A tryptophan on a helix, with its broad indole ring, is the most distinctive residue of the site studied here. The target is a STAS/SEC14 domain-containing protein from Deferribacter, possibly just one domain of it, and the binder is a nanobody. Every structure and binding effect below is a computed estimate, and none has been measured.

Target sequence: MDRLQVISHKGKTIIYLDFSKATPMEFYQLIEEGKKVISSLQKGSVYTLVNVTDLMGGKEQQLALKDFAEHNKPFVKVGAVVGVTGWRKAVYSLILRLTGRKNLKLCNTLEEAKDWLATQ

Starting nanobody: QVQLQESGGGLVQAGGSLRLSCAASGYISRSNIMGWYRQAPGKEREFVAAIVSVGLAVYADSVKGRFTISRDNAKNTVYLQMNSLKPEDTAVYYCAAALGLFTSTDYWGQGTQVTVSS

The two are predicted to dock like this:
């Protein structure tokens, strides 16, 4: 499944998760594969890059993303998210601050996200 | 296409209260993100409050403790209860919506004026 990739960028190994425009089947499949790959790695070591561009979904998919984030939390050292645009950028940033997820950053592009992750 | 209609604005004395409503037409599910932004004359539009998925609400620091956002999914309506209003709250208040946190399409209402006199 090309939606999950292990990429190397400037000496960092990054787990790339591409939820962009995912159908429900693709979405849940990526959730399952992502859980397996991330939980196979050392706790506190994982660099993630998550692309949510145009991800459609109702309450069920939002709850699944929340569960996915909770599952991954012990493994993730730092993560970047791309695909939140417009007025929702401020909302998402506030959600991250209020939930204590200081190890996640919202980036504007995949290249910005990869570069930022490489500095961490 | 979602249409958003704000109501409830007006003139109120400092310390007073107003309740804004934003009714959505078309389909809106509980998974939609809805919120309020405001724009004072000569200033940029700024975030006020949003409700994302069931139960999670976020607020700008300037309104925490004074404003409460809520949503009635059966009526497809979001509310902003504004208490302890200050002259600095004077602005056009805009309802905003999206199908989800990550969709690229934004919907905006036309705005409702709130004026807080000293």

Numbering is sequential along each chain and follows no antibody scheme. Each design is compared with the baseline, the best design so far. The first baseline is the starting nanobody, which has no reliably predicted pose.

## Design 1

Problem: Would mutating the binder's glycine 100 to aspartate and aspartate 106 to tryptophan hurt binding?

Solution: Yes, it is predicted to hurt, so the baseline stays. Both residues lie in CDR3. With no trustworthy pose before or after, contacts cannot explain the loss, and neither mutation can be blamed alone.

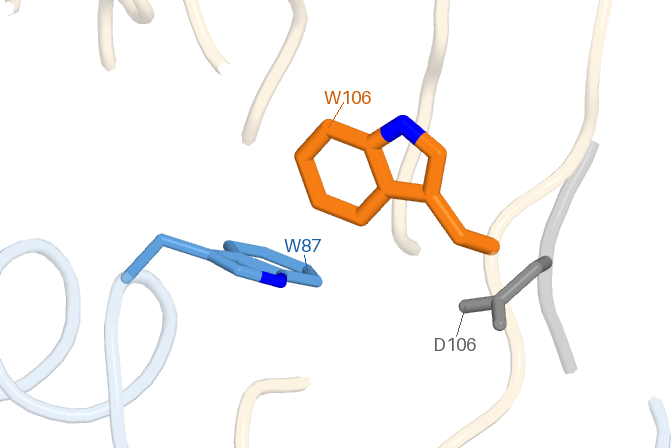
Aspartate 106 to tryptophan near target Trp87, with the old binder laid onto the new pose, the old side chain gray, the new one orange and target residues blue. Throughout, dashed lines are the polar contacts of just the one model drawn; the text goes by what most predictions agree on, which may be fewer bonds.

## Design 2

Problem: Mutating alanine 50 to asparagine makes a better binder. Agree or disagree?

Solution: Disagree; it is predicted to bind worse and is dropped. A polar amide replaces a methyl group in CDR2. Burying an amide without hydrogen-bond partners is costly, but the pose is too uncertain to show whether that happens.

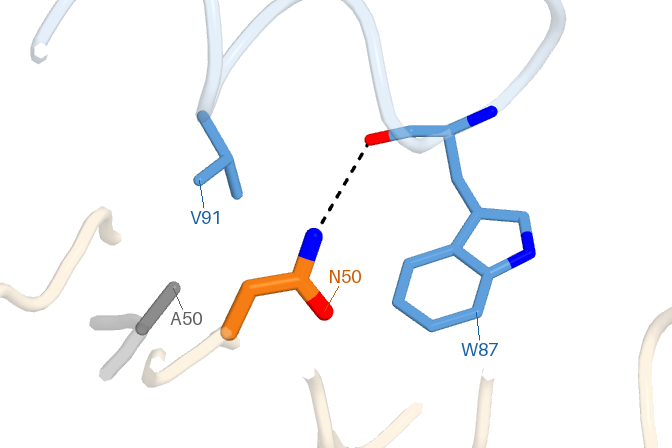
Alanine 50 to asparagine, with target Trp87 and Val91.

## Design 3

Problem: Would aspartate 106 to glycine be a gain or a loss?

Solution: A predicted loss, so Asp106 stays. Glycine removes a negative charge and loosens CDR3. Either could matter, as neither version has a dependable pose.

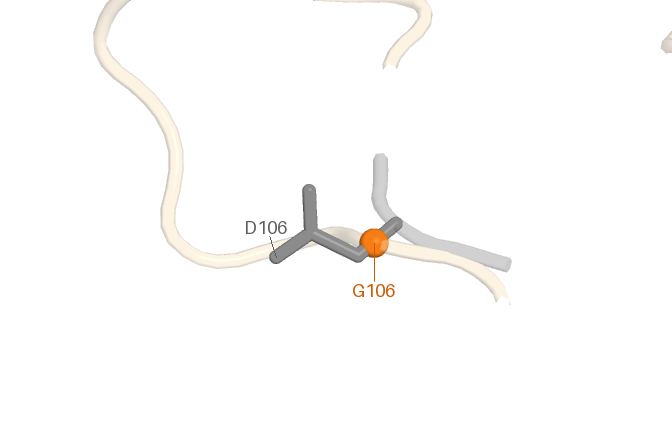
Aspartate 106 to glycine, with the old binder laid onto the new pose and no target residue close enough to draw.

## Design 4

Problem: Should we worry that leucine 56 to serine might wreck binding?

Solution: Yes, binding is predicted to worsen, and Leu56 is kept. This CDR2 position trades a hydrophobic side chain for a small polar one. Lost nonpolar surface is a possible cause, though the binder's placement remains unresolved.

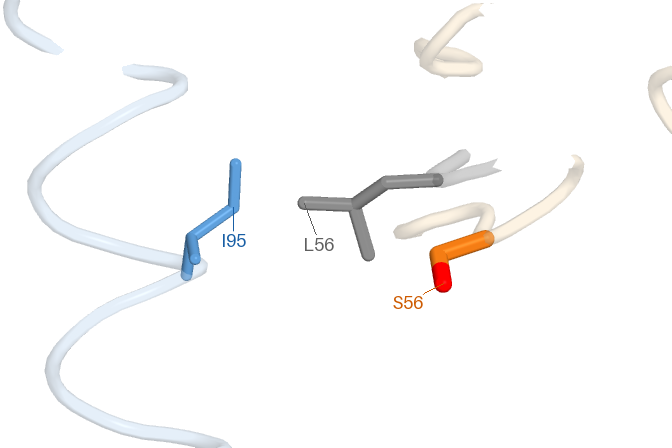
Leucine 56 to serine, with target Ile95.

## Design 5

Problem: How is binding affected by alanine 50 to tyrosine?

Solution: Negatively, by prediction, so Ala50 stays. Tyrosine and asparagine are both larger and more polar than alanine, suggesting that this position prefers something small and nonpolar. No reliable pose confirms that.

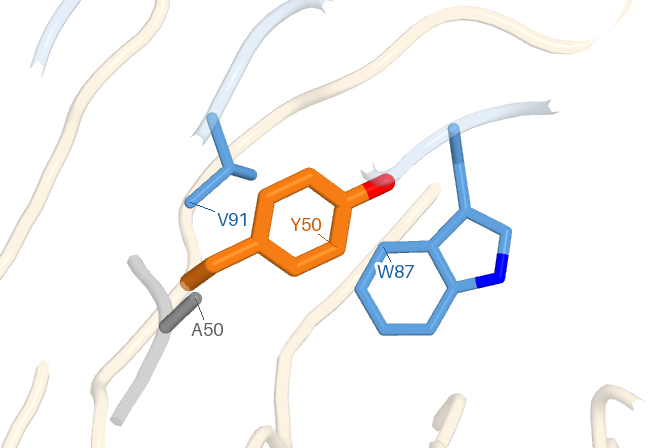
Alanine 50 to tyrosine, with target Trp87 and Val91.

## Design 6

Problem: Is binding lower or higher after threonine 103 to tryptophan?

Solution: Neither; predicted binding is essentially the same, and the baseline stands. The large ring in CDR3 leaves the pose as uncertain as before.

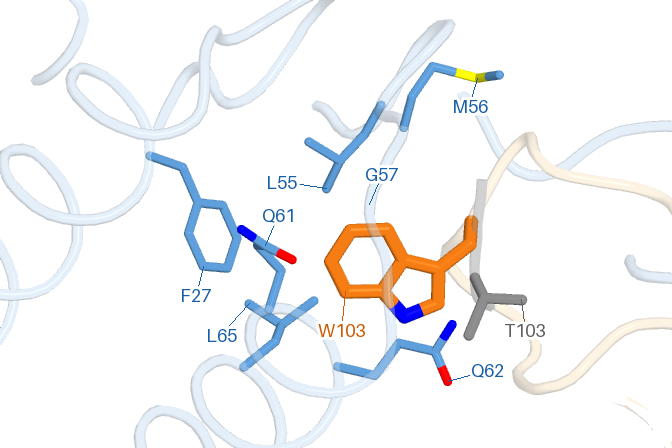
Threonine 103 to tryptophan, with the old binder laid onto the new pose, near target residues including Phe27, Leu55, Met56 and Leu65.

## Design 7

Problem: Would threonine 103 to serine hurt how the binder sticks?

Solution: No, it is predicted to help, and this becomes the baseline. A credible pose now appears, with the backbone of Ser103 hydrogen-bonding to target Arg88. Serine keeps threonine's hydroxyl but lacks its branching methyl, which may let the loop settle. Size alone is an unlikely explanation, since tryptophan did no harm.

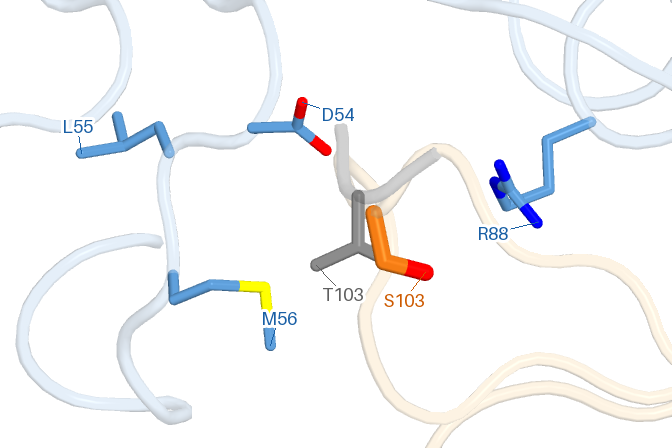
Threonine 103 to serine, with target Asp54, Leu55, Met56 and Arg88.

## Design 8

Problem: Mutating valine 54 to glycine and serine 103 to aspartate improves on the baseline. Agree or disagree?

Solution: Disagree; predicted binding is worse, and both are discarded. Binder position 54, in CDR2, has no steady contact either way. Asp103 keeps the backbone bond to target Arg88 and adds a salt bridge to it. Elsewhere, binder Phe47 and Ala50 gain packing on target Trp87, and Leu56 on target Leu98, but Ile33 and Phe47 leave target Val91, and Phe47 leaves target Leu94. A new salt bridge thus guarantees nothing, though the two mutations' effects cannot be separated.

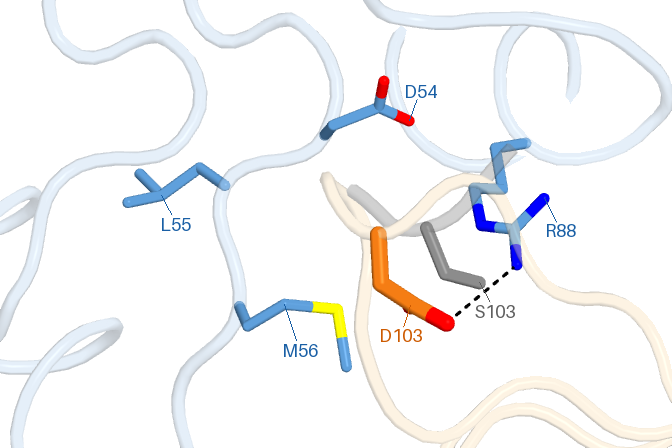
Serine 103 to aspartate, with target Asp54, Leu55, Met56 and Arg88.

## Design 9

Problem: Would glycine 100 to leucine be a gain or a loss?

Solution: A predicted loss, so Gly100 stays. The glycine only grazes target Arg88, yet with leucine the pose becomes unreliable. CDR3 may need glycine's backbone freedom here, or lack room for a side chain.

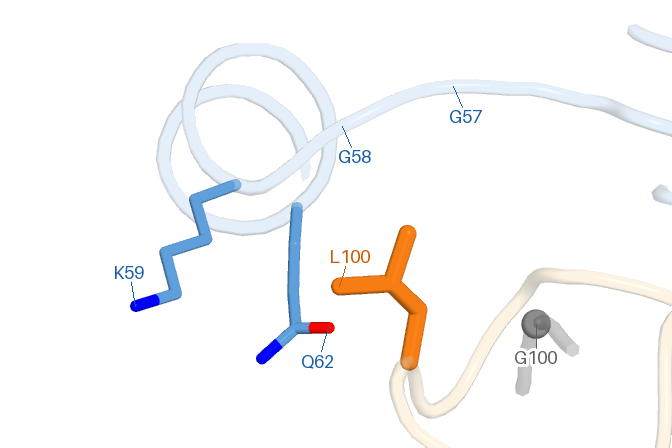
Glycine 100 to leucine, with target Gly57, Gly58, Lys59 and Gln62.

## Design 10

Problem: Is there reason to fear that leucine 56 to glycine might spoil binding?

Solution: Yes, binding is expected to weaken, and the baseline holds. Leu56 brushes target Ile95, and without it no convincing pose remains. Together with the serine result, this suggests that the helix's nonpolar face favors a sizeable hydrophobic partner here.

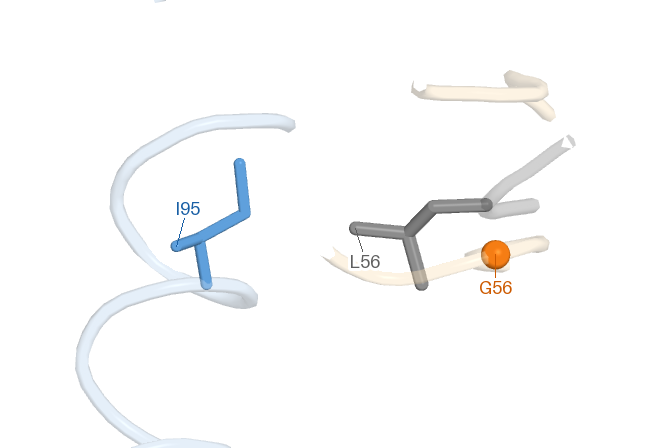
Leucine 56 to glycine, with target Ile95.

## Design 11

Problem: What does alanine 96 to glycine do to binding?

Solution: It lowers predicted binding, so Ala96 is retained. This alanine, at the base of CDR3, rests against target Trp87, whereas the glycine version has no dependable pose. The methyl group probably supports the indole ring, steadies the loop, or both.

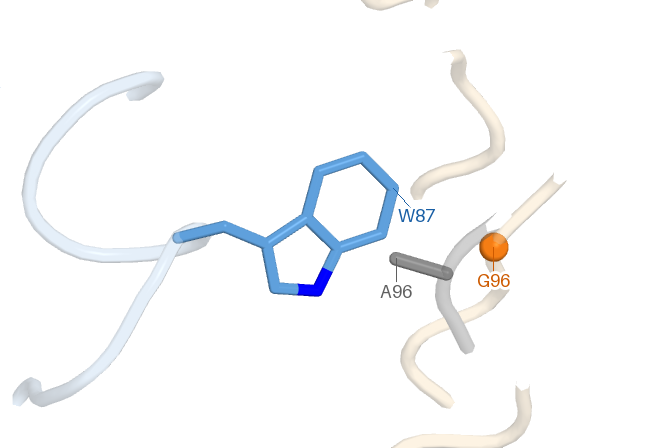
Alanine 96 to glycine, with target Trp87.

## Design 12

Problem: Is binding lower or higher after isoleucine 33 to leucine and valine 52 to isoleucine?

Solution: Higher, by prediction, and both enter the baseline. In CDR1, Leu33 packs against target Trp87, Arg88 and Val91, as isoleucine did. In CDR2, valine had no steady contact, while the longer Ile52 just reaches target Val91 and Ile95.

Binder Phe47 moves from target Ala90 and Val91 onto Trp87, which Ala50 now also meets, and Leu56 gains target Leu94. Binder Tyr37 loses its hydrogen bond to the Trp87 backbone. A closer hydrophobic fit may explain the gain, but neither mutation can take sole credit.

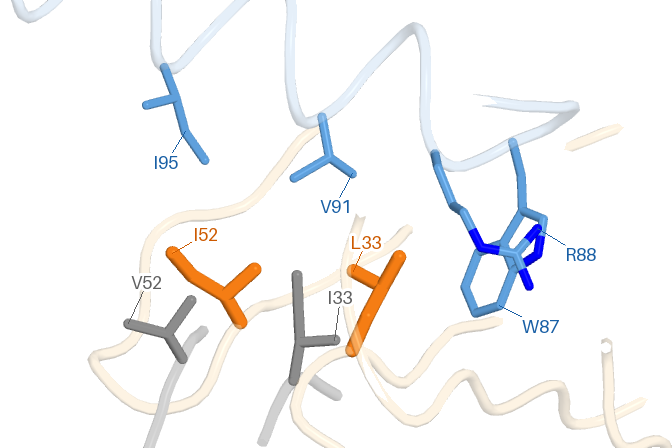
Isoleucine 33 to leucine and valine 52 to isoleucine, with target Trp87, Arg88, Val91 and Ile95.

## Design 13

Problem: Would serine 31 to alanine harm binding?

Solution: No, it is predicted to help, and Ala31 joins the baseline. Neither residue steadily touches the target, so the effect is presumably indirect, perhaps through the shape of CDR1. Binder Ile52 now packs against target Val91 while Leu33 leaves it, and Ser103 loses a hydrogen bond to target Arg88. These shifts do not clearly explain the gain.

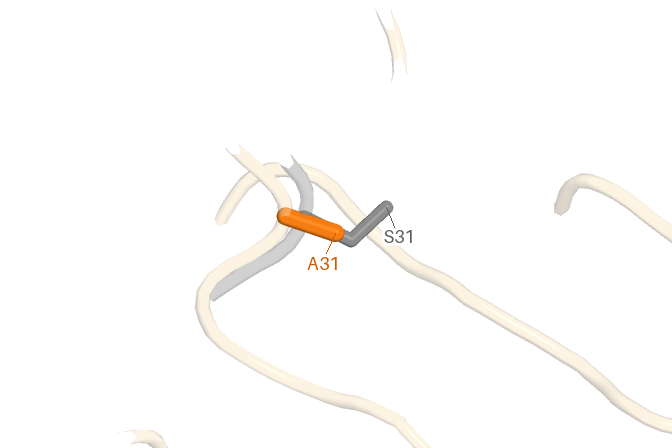
Serine 31 to alanine, with no target residue close enough to draw.

## Design 14

Problem: On the present baseline, glycine 100 to leucine makes a better binder. Agree or disagree?

Solution: Disagree; it is predicted to bind far worse and is dropped. Gly100 by now makes a backbone hydrogen bond to target Arg88. Leucine gives this up and lies against target Gly58 and Lys59. Binder Leu101 gains a backbone bond to Arg88, but both it and Leu33 stop packing on that arginine, and Ile52 leaves target Val91. As in design 9, the side chain seems to disturb the loop's fit.

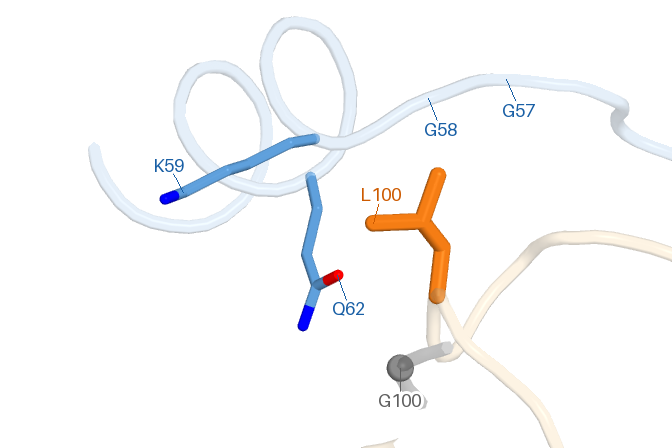
Glycine 100 to leucine, with the old binder laid onto the new pose, near target Gly57, Gly58, Lys59 and Gln62.

## Design 15

Problem: Would leucine 99 to glycine be a gain or a loss?

Solution: A large predicted loss, so Leu99 stays. This CDR3 leucine only skims target Met56, and glycine makes no steady contact, yet the pose shifts. Binder Phe47 and Ala50 leave target Trp87, Ile52 leaves target Val91, and Arg30 approaches the like-charged target Lys59. Binder Asn32 gains a hydrogen bond to target Tyr92, and Leu33 regains Val91, evidently without compensating. Leu99 probably helps hold the loop in shape.

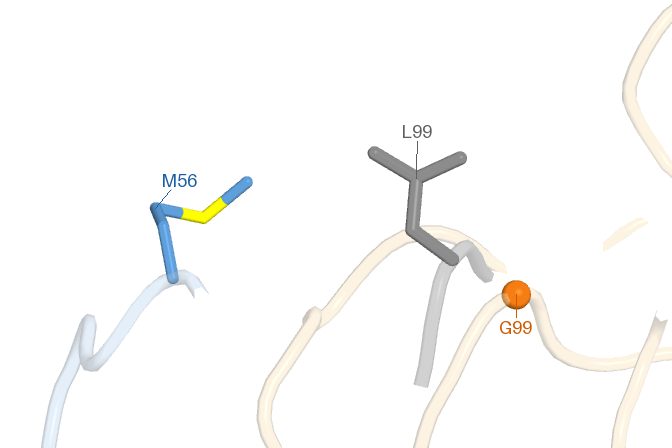
Leucine 99 to glycine, with target Met56.

## Design 16

Problem: Should we worry that leucine 101 to valine might ruin binding?

Solution: Yes, predicted binding is much worse, and Leu101 is kept. From CDR3, leucine packs against target Arg88, Val91 and Tyr92. Valine makes only glancing contact with these and target Val84, and binder Ile52 also loses Val91. Although hydrophobic, valine appears too short to fill the space.

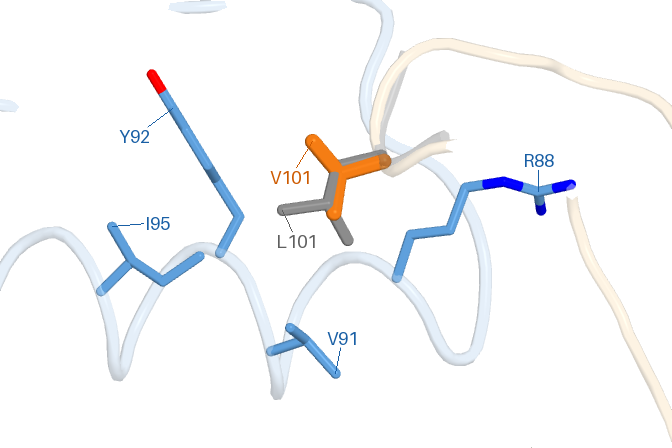
Leucine 101 to valine, with target Arg88, Val91, Tyr92 and Ile95.

## Design 17

Problem: How is binding affected by phenylalanine 102 to valine?

Solution: Very negatively, by prediction, so Phe102 remains. Its ring in CDR3 nestles among target Val52, Leu55, Leu65, Val84 and Tyr92, and its backbone hydrogen-bonds to that of target Asp54. Valine keeps only Leu65. Binder Ser104 also loses its backbone bond to Asp54, Leu101 its packing on target Arg88, and Ile52 its packing on target Val91. The ring likely fills a hydrophobic pocket and anchors the surrounding loop.

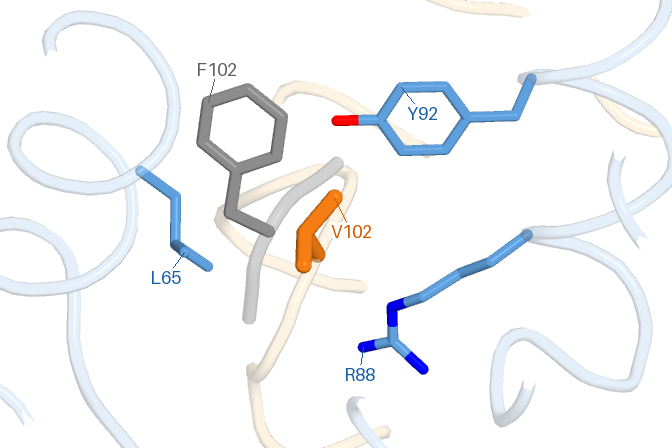
Phenylalanine 102 to valine, with the old binder laid onto the new pose, near target Leu65, Arg88 and Tyr92.

## The resulting nanobody

Design 13 is the best overall, carrying serine 31 to alanine, isoleucine 33 to leucine, valine 52 to isoleucine and threonine 103 to serine. It is predicted to bind far better than the start, with moderate confidence in its interface.

Final sequence: QVQLQESGGGLVQAGGSLRLSCAASGYISRANLMGWYRQAPGKEREFVAAIISVGLAVYADSVKGRFTISRDNAKNTVYLQMNSLKPEDTAVYYCAAALGLFSSTDYWGQGTQVTVSS

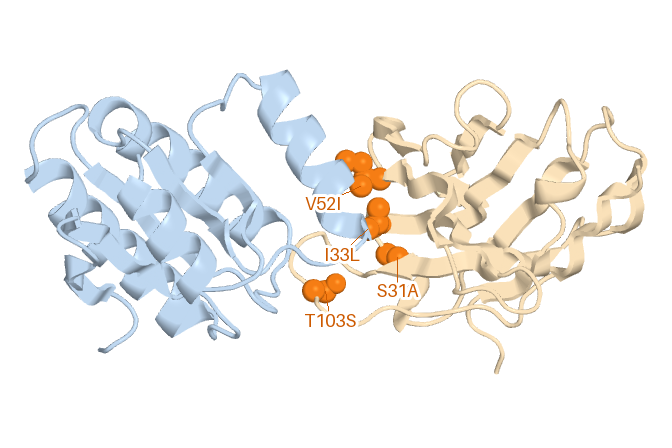
The whole final complex, with the target pale blue, the binder pale orange and side chains that differ from the start as orange spheres.

## What this target wants

The predictions favor a hydrophobic cradle for target Trp87, formed by binder Leu33, Tyr37, Phe47, Ala50 and Ala96, with small alanines suiting positions 50 and 96. Along the same helix, binder Ile52, Leu56 and Val58 cover target Ala90, Val91, Leu94, Ile95 and Leu98 with aliphatic side chains.

In CDR3, they favor leucine's reach at 101 and a large ring at 102, for the pocket between the target's helices and loops. Target Arg88 takes hydrogen bonds from the backbones of binder Gly100, Ser103 and Thr105, and a salt bridge from Asp106, which also hydrogen-bonds to Trp87. Target Asp54 bonds to binder Phe102 and Ser104.

The predictions disfavor shrinking binder Leu56, Ala96, Leu99, Leu101 or Phe102, putting larger polar residues at 50, replacing Gly100 with leucine, and removing the Asp106 side chain. Even lightly touching residues such as Leu99 appear worth preserving, probably because they position those that carry the interface.